Q: A tryptophan sits on a helix of the target, a STAS/SEC14 domain-containing protein from Phyllobacteriaceae. How does this nanobody meet it?

Target: MNFLDAVPAVRRIDTDREDLFAVDIVGHVAAADAENLFGLLEAAYALHPKLDVLVRLIDHDGVDWPHVSDETARQGTAHALEHVRRCAAVGDPDWIPYAQGFFATPPPFELRHFDREDEAAAWRWLDARPAKPP

Starting nanobody: QWQLVESGGGLVQAGGSLRLSCTASGFTIRYIDMGWYRQTAGNEREWVAFISRGGSTEYADSVKGRFTISRDNAKNTVYLQMNSLKPEDTAVYYCAAYFGGPLGGPHWGQGTPVTVSS

Predicted starting complex, target first:
């Protein structure tokens, strides 16, 4: 059994901030895991009108988008645009410049990419720390 | 400004084959999950095939074993090879890009019509 095969695709990271939603995304995200992630985000939005997000991408191989319900995806997107203030993406090659042709100016929220070796900079930018060392 | 342009559709006899192409401009598909959907008159678009940014594939049950999705990141193009075509495959075929997160998805091209005659 491969160690990565035993790790959940979506795992919450506890932090020292209540208004920061931090998560690991590992490998390919099945639709059930994506639906659960959207549900966790909705709960966070209900508690915090503005939310910072940190995502660590670990060998990420996409999301099973075809099996995520259209309503969940649309609602999740609209609520992220409304509630997310800053998002740090850690790991994997930087894909933000590839998406810039899609955005009008200004961007919908502050989105920054950090290489894995620069993870500490992502935490500093969000003024936060993980609650337990990995 | 980004764009997805499908091509390769047309009229084909049942049992025949077609290869659809979808070329992206304004962004690179290298880190983007991609897919194909199809739509018949009066119905919602139905998912057909998916290919992740890393090349993992999945197919709707109705097309498994007959259709193959592939990607060529250097050409910024996704393909759908359709073999053993049936009249029920008649539809407008749409390429889809999944940017994820706040961009939502899927995001569509203009579509390419495929007609399979009996």
């Amino acid at each position: 059994m491969n160690f990565l095969d035993a790790v959940p695709a979506v795992r919450r990271i506890d932090t020292d901030r209540e208004d920061l939603f931090a998560v690991d995304i590992v490998g390919h995200v099945a639709a059930a895991d994506a639906e659960n992630l959207f549900g966790l985000l909705e709960a966070a939005y209900a508690l915090h009108p503005k939310l910072d997000v940190l995502v660590r991408l670990i060998d990420h191989d996409g999301v099973d988008w075809p099996h995520v319900s259209d309503e969940t995806a649309r609602q999740g997107t609209a609520h992220a645009l409304e509630h997310v203030r800053r998002c740090a993406a850690v790991g994997d090659p930087d894909w933000i410049p590839y998406a810039q042709g899609f955005f009008a100016t200004p961007p919908p929220f502050e989105l920054r990419h950090f290489d894995r070796e620069d993870e500490a900079a992502a935490w500093r930018w969000l003024d936060a720390r993980p609650a337990k060392p990995p | 400004q980004w764009q997805l342009v499908e091509s390769g559709g047309g009229l084909v006899q049942a049992g025949g084959s077609l290869r659809l192409s979808c070329t992206a401009s304004g962004f690179t598909i290298r880190y983007i999950d991609m897919g194909w959907y199809r739509q018949t008159a009066g119905n919602e678009r139905e998912w057909v095939a998916f290919i992740s940014r890393g090349g993992s594939t999945e197919y709707a049950d109705s097309v498994k074993g007959r259709f193959t999705i592939s990607r060529d990141n250097a050409k910024n193009t996704v393909y759908l090879q359709m073999n053993s075509l049936k009249p029920e495959d008649t539809a407008v075929y749409y390429c889809a890009a999944y940017f994820g997160g706040p961009l939502g998805g899927p995001h569509w091209g203009q579509g390419t019509p495929v007609t399979v005659s009996s």

A: Every structure and binding outcome here is a computer prediction, not a measurement. That tryptophan, target W65, lies against binder D33 and Y98. To one side, the binder's CDR2 loop hydrogen-bonds to target D61. To the other, CDR1 rests on target P93, W95 and Y98, while CDR3 covers target F102. Each step is compared with the incumbent, the best design so far.

Q: Binder P102, in CDR3, rests against target L81 and F109. What does P102->F do?

A: It ties in the prediction, so the incumbent stays. The binder shifts, the new ring meets target F38, L41 and V53, and binder T28 loses target Y98. The gains and losses may cancel.

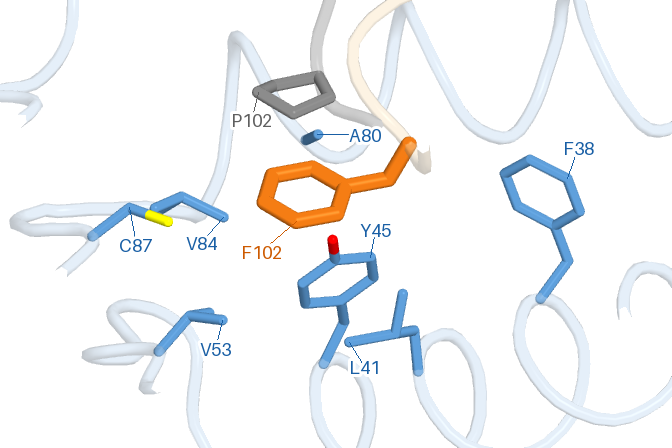
P102->F near target F38, L41 and V53, with the earlier binder overlaid on the new pose; the old side chain is gray, the new one orange and target residues blue. Here and below, any dashes link polar atoms that lie close in one sampled model; a bond that most other predictions lack is treated as absent in the text.

Q: And P102->I, replacing the same proline with a branched side chain?

A: Again the score is about level, and proline stays. Isoleucine finds no lasting partner, and binder Y31 loses target Y98. The proline's contacts therefore seem to contribute little.

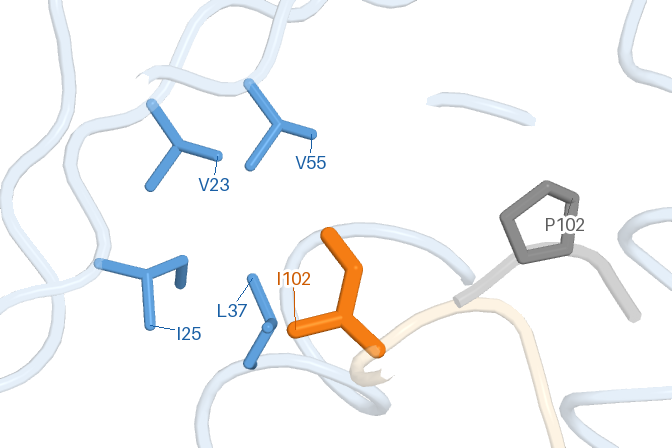
P102->I with target V23, I25, L37 and V55, the earlier binder overlaid on the new pose.

Q: Binder G104, also in CDR3, only grazes target T77. What about G104->D?

A: It comes out far behind in the prediction and is dropped. The binder has no reliable placement, so any reason is a guess, but a charge may be costly so near target F102 and F103.

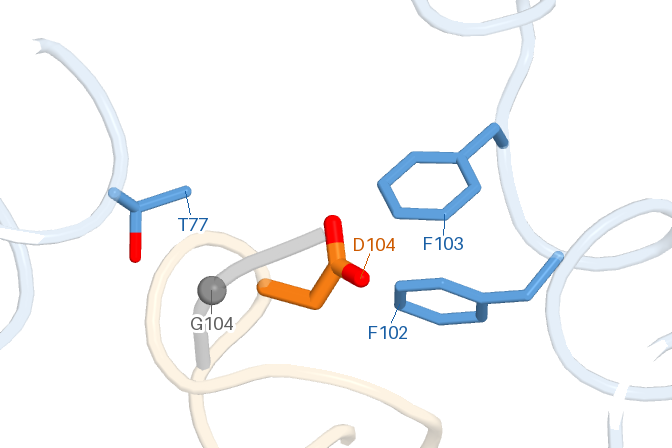
G104->D beside target T77, F102 and F103.

Q: In CDR2, the backbone of binder G54 hydrogen-bonds to target D61. How does G54->L fare?

A: The change is predicted to destabilize the complex, so glycine stays. How the variant sits is uncertain. Glycine allows backbone angles that leucine resists, and the turn may need them to face D61.

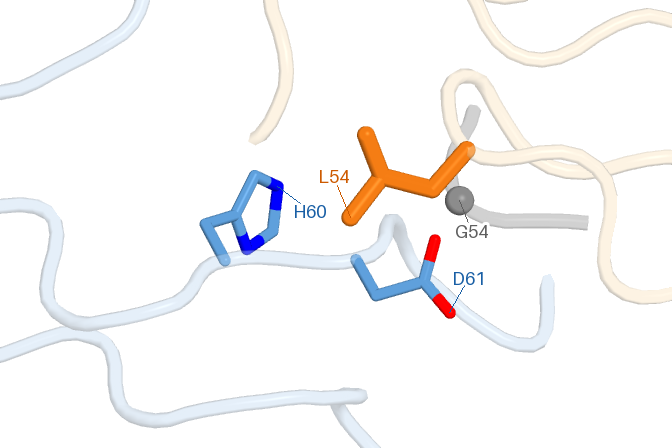
G54->L beside target H60 and D61.

Q: Binder S52 also touches and hydrogen-bonds to target D61. What happens with S52->N?

A: It is inferior by the score and is set aside, with no trustworthy contacts to inspect. Asparagine can donate hydrogen bonds too, but its extra length may spoil a fit suited to serine's short hydroxyl.

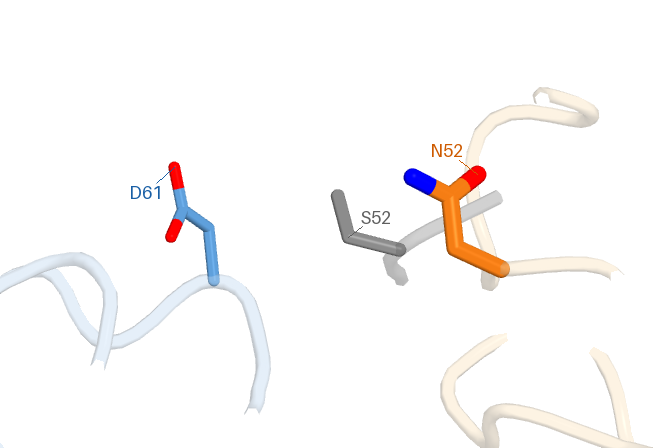
S52->N beside target D61.

Q: The binder's own Y98, in CDR3, lies against target W65 and P66. What does Y98->K give?

A: A design far inferior by the score, so tyrosine remains. No clear binding arrangement emerges. Aromatic rings fit well against tryptophan and proline, and a flexible, charged lysine probably cannot replace that flat surface.

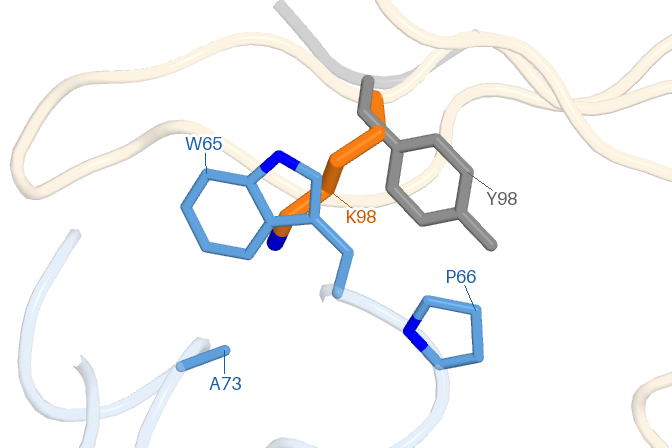
Binder Y98->K overlaid on the earlier pose, with target W65, P66 and A73.

Q: Binder D33, in CDR1, touches target W65 and hydrogen-bonds to it and to the backbone of target V63. What about D33->Y?

A: That comes out behind in the prediction and is not kept. Its placement is unresolved. Tyrosine has a hydroxyl, but probably holds it too far out to reproduce the aspartate's bonds.

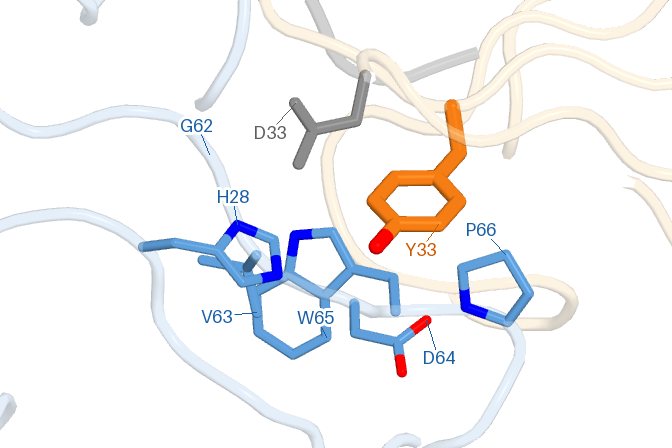
D33->Y among target H28, V63, W65 and P66.

Q: And D33->M, putting a flexible side chain by target V63 and W65?

A: It is predicted to destabilize the complex greatly, and aspartate stays. Again the model cannot seat the binder with confidence. Methionine offers nonpolar surface, which seems a poor trade for the hydrogen bonds.

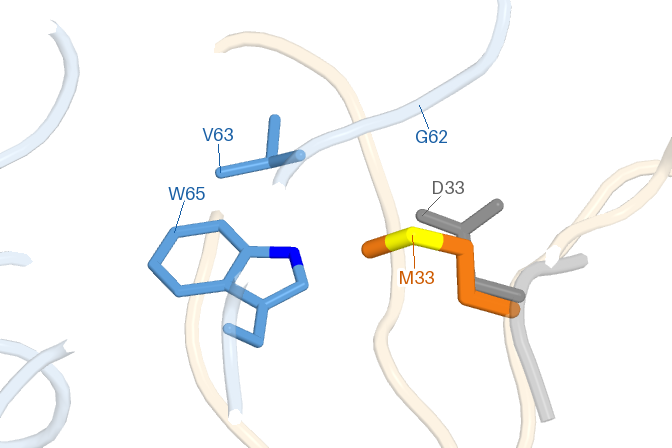
D33->M beside target G62, V63 and W65.

Q: Binder R53, in CDR2, leans on target D61. What does R53->K do?

A: The prediction hardly moves, so arginine is retained. Lysine touches target H60 and D61 and forms a salt bridge with target D92. That pairing may only repay the cost of drawing the charges away from water.

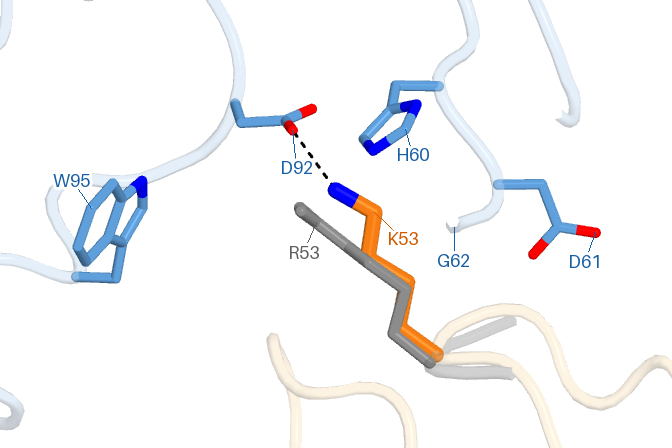
R53->K with target H60, D61 and D92.

Q: Back at binder G104, with its glancing touch on target T77, how does G104->P compare?

A: It draws level with the incumbent in the prediction and is not adopted. Proline meets target W65 and binder L103 gains target L81, while binder Y31 loses target Y98. Since a rigid residue is tolerated, aspartate's trouble here more likely reflects charge than lost flexibility.

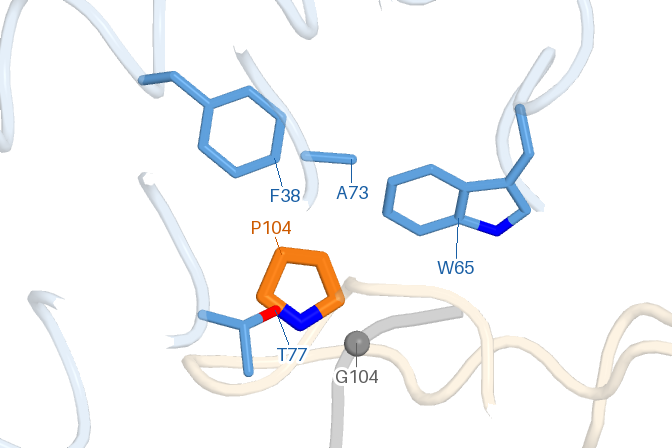
G104->P with target F38, W65, A73 and T77.

Q: Binder S56, in CDR2, hydrogen-bonds to target D61. What follows from S56->D?

A: The variant falls behind in the prediction and is discarded. It has no dependable pose, but a plausible cause is repulsion between the new carboxylate and that of D61.

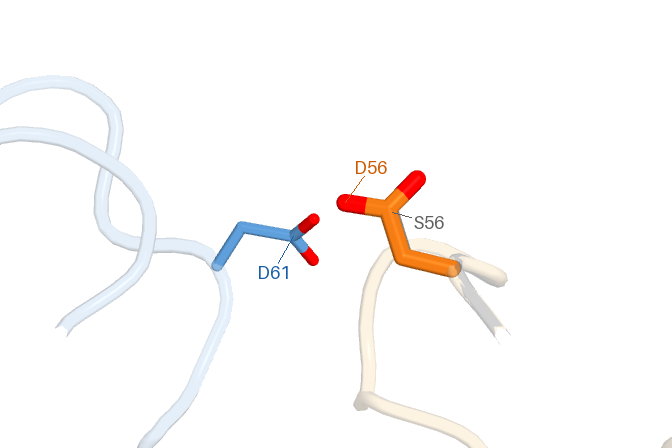
S56->D overlaid on the earlier pose, beside target D61.

Q: Binder G105, in CDR3, has no consistent contact with the target. What about G105->W?

A: This step comes out ahead in the prediction, and the variant becomes the incumbent. The indole lies against target W65 and A73, and binder P102 gains target F103. The large ring probably covers nonpolar surface that glycine leaves open.

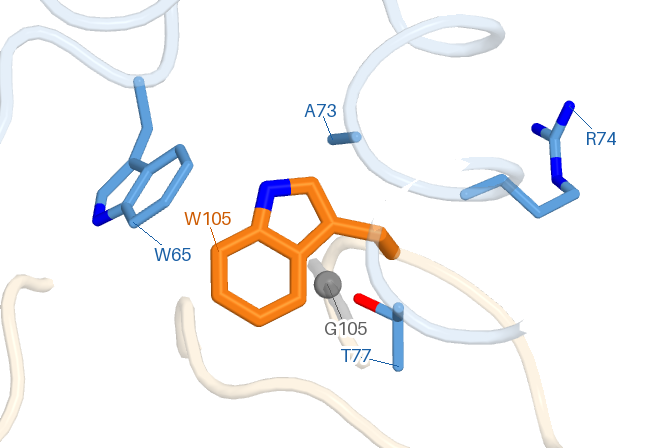
G105->W with target W65, A73, R74 and T77.

Q: In this incumbent, binder D33 touches target G62 and W65 and keeps its hydrogen bonds to V63 and W65. How does D33->I do?

A: By the score it is far inferior, and it is rejected. The binding geometry is uncertain. Isoleucine's side chain cannot hydrogen-bond, so it may leave the target's polar groups covered but unpaired.

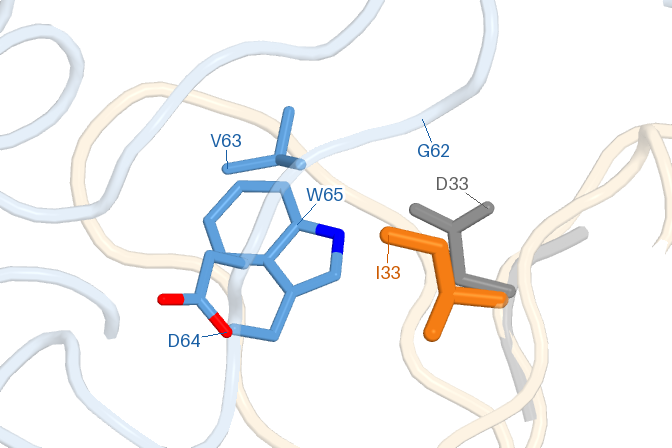
D33->I overlaid on the earlier pose, with target G62, V63, D64 and W65.

Q: And D33->W, facing those same partners?

A: It lands far behind in the prediction, with no convincing pose, so D33 stays. Tyrosine, methionine, isoleucine and tryptophan all lose here, which suggests that the spot suits a small hydrogen-bond acceptor.

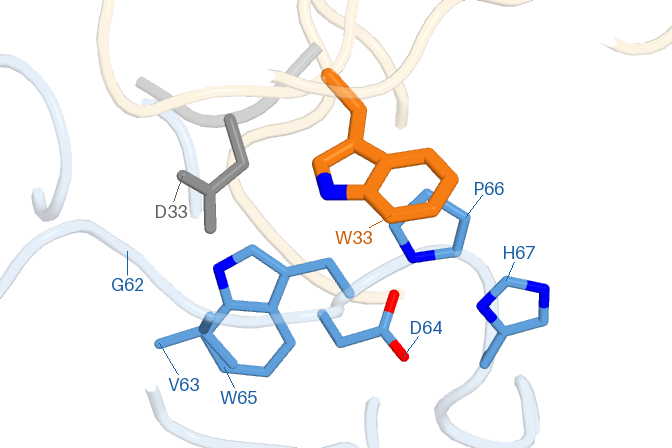
D33->W beside the target stretch from G62 to H67.

Q: Binder G101, in CDR3, now just brushes target T77, F102 and F103. What does G101->Y do?

A: It is predicted to destabilize the complex severely, and glycine remains. The binder moves, with tyrosine against target C87. Some contacts appear, including a hydrogen bond from binder R53 to target H60, but binder Y31, W47 and F50 lose target Y98, H67 and H28, respectively. The ring probably has no room in the original arrangement.

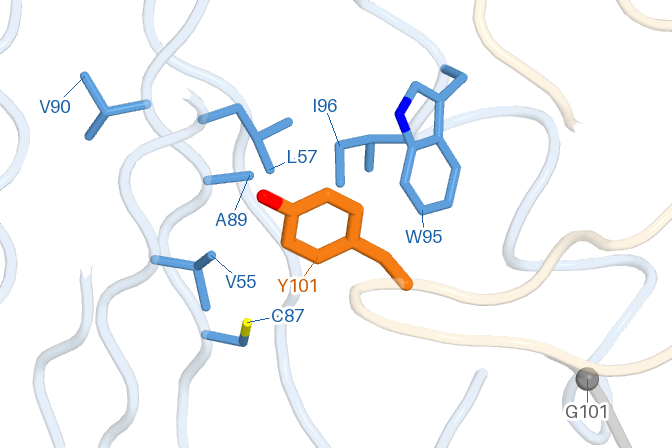
Binder G101->Y near target C87, W95 and I96, the earlier binder overlaid on the new pose.

Q: Binder S56 still hydrogen-bonds to target D61. What about S56->M?

A: It is superior by the score and joins W105 in the incumbent. Methionine gives up the hydrogen bond and settles against target H28. Read alongside S56->D, this suggests that the bond is dispensable, and that a neutral side chain reaching the histidine suits the spot better than an acid.

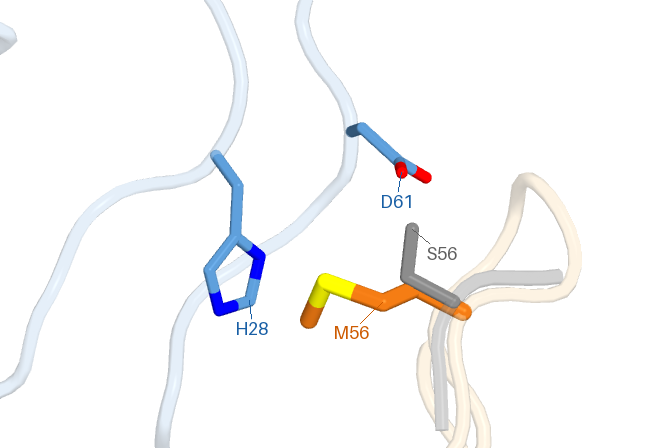
S56->M with target H28 and D61.

Q: Binder P106, in CDR3, has no regular partner on the target. How does P106->K fare?

A: The change is predicted to stabilize the complex and is carried forward. Lysine forms a salt bridge with target D70. That attraction likely helps, though removing proline may also let the loop relax.

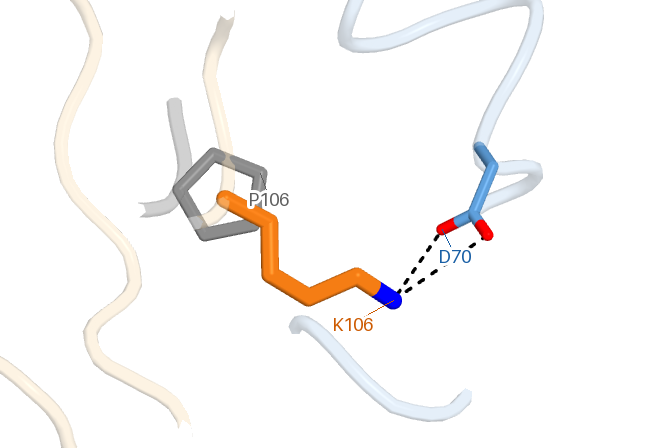
P106->K beside target D70.

Q: Which design is best overall?

A: The one carrying G105->W, S56->M and P106->K. It comes out far ahead of the start in the prediction, and its interface is modelled with confidence.

Its sequence: QWQLVESGGGLVQAGGSLRLSCTASGFTIRYIDMGWYRQTAGNEREWVAFISRGGMTEYADSVKGRFTISRDNAKNTVYLQMNSLKPEDTAVYYCAAYFGGPLGWKHWGQGTPVTVSS

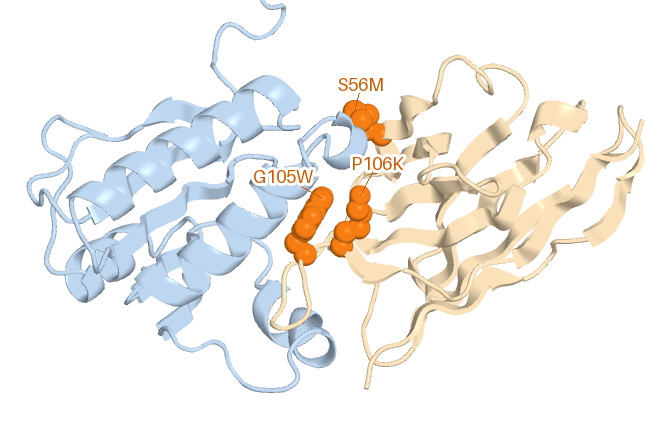
The whole final complex, with the target pale blue, the binder pale orange and the changed side chains M56, W105 and K106 as orange spheres.

Q: What does this target want from a binder?

A: The predictions favor surrounding target W65 with both polar and aromatic partners: binder D33 for hydrogen bonds, binder Y98 for a flat ring, and binder W105, which in the final design also lies along target D70, A73 and R74. At target D61 they favor a compact turn with binder S52 and G54. They also reward a long neutral side chain at binder position 56, against target H28, and a positive one at 106, facing target D70.

Other binder aromatics complete the modelled interface, though no step tests them: Y31 on target P93, W95 and Y98, W47 and F50 around target P66, and W2, F99 and H107 on target F102.

The predictions disfavor acids at binder positions 56 and 104, bulk at 54 and 101, asparagine at 52, lysine at 98 and larger hydrophobic residues at 33. The changes tried at binder positions 53 and 102 make little difference, so a new contact alone does not guarantee a predicted gain.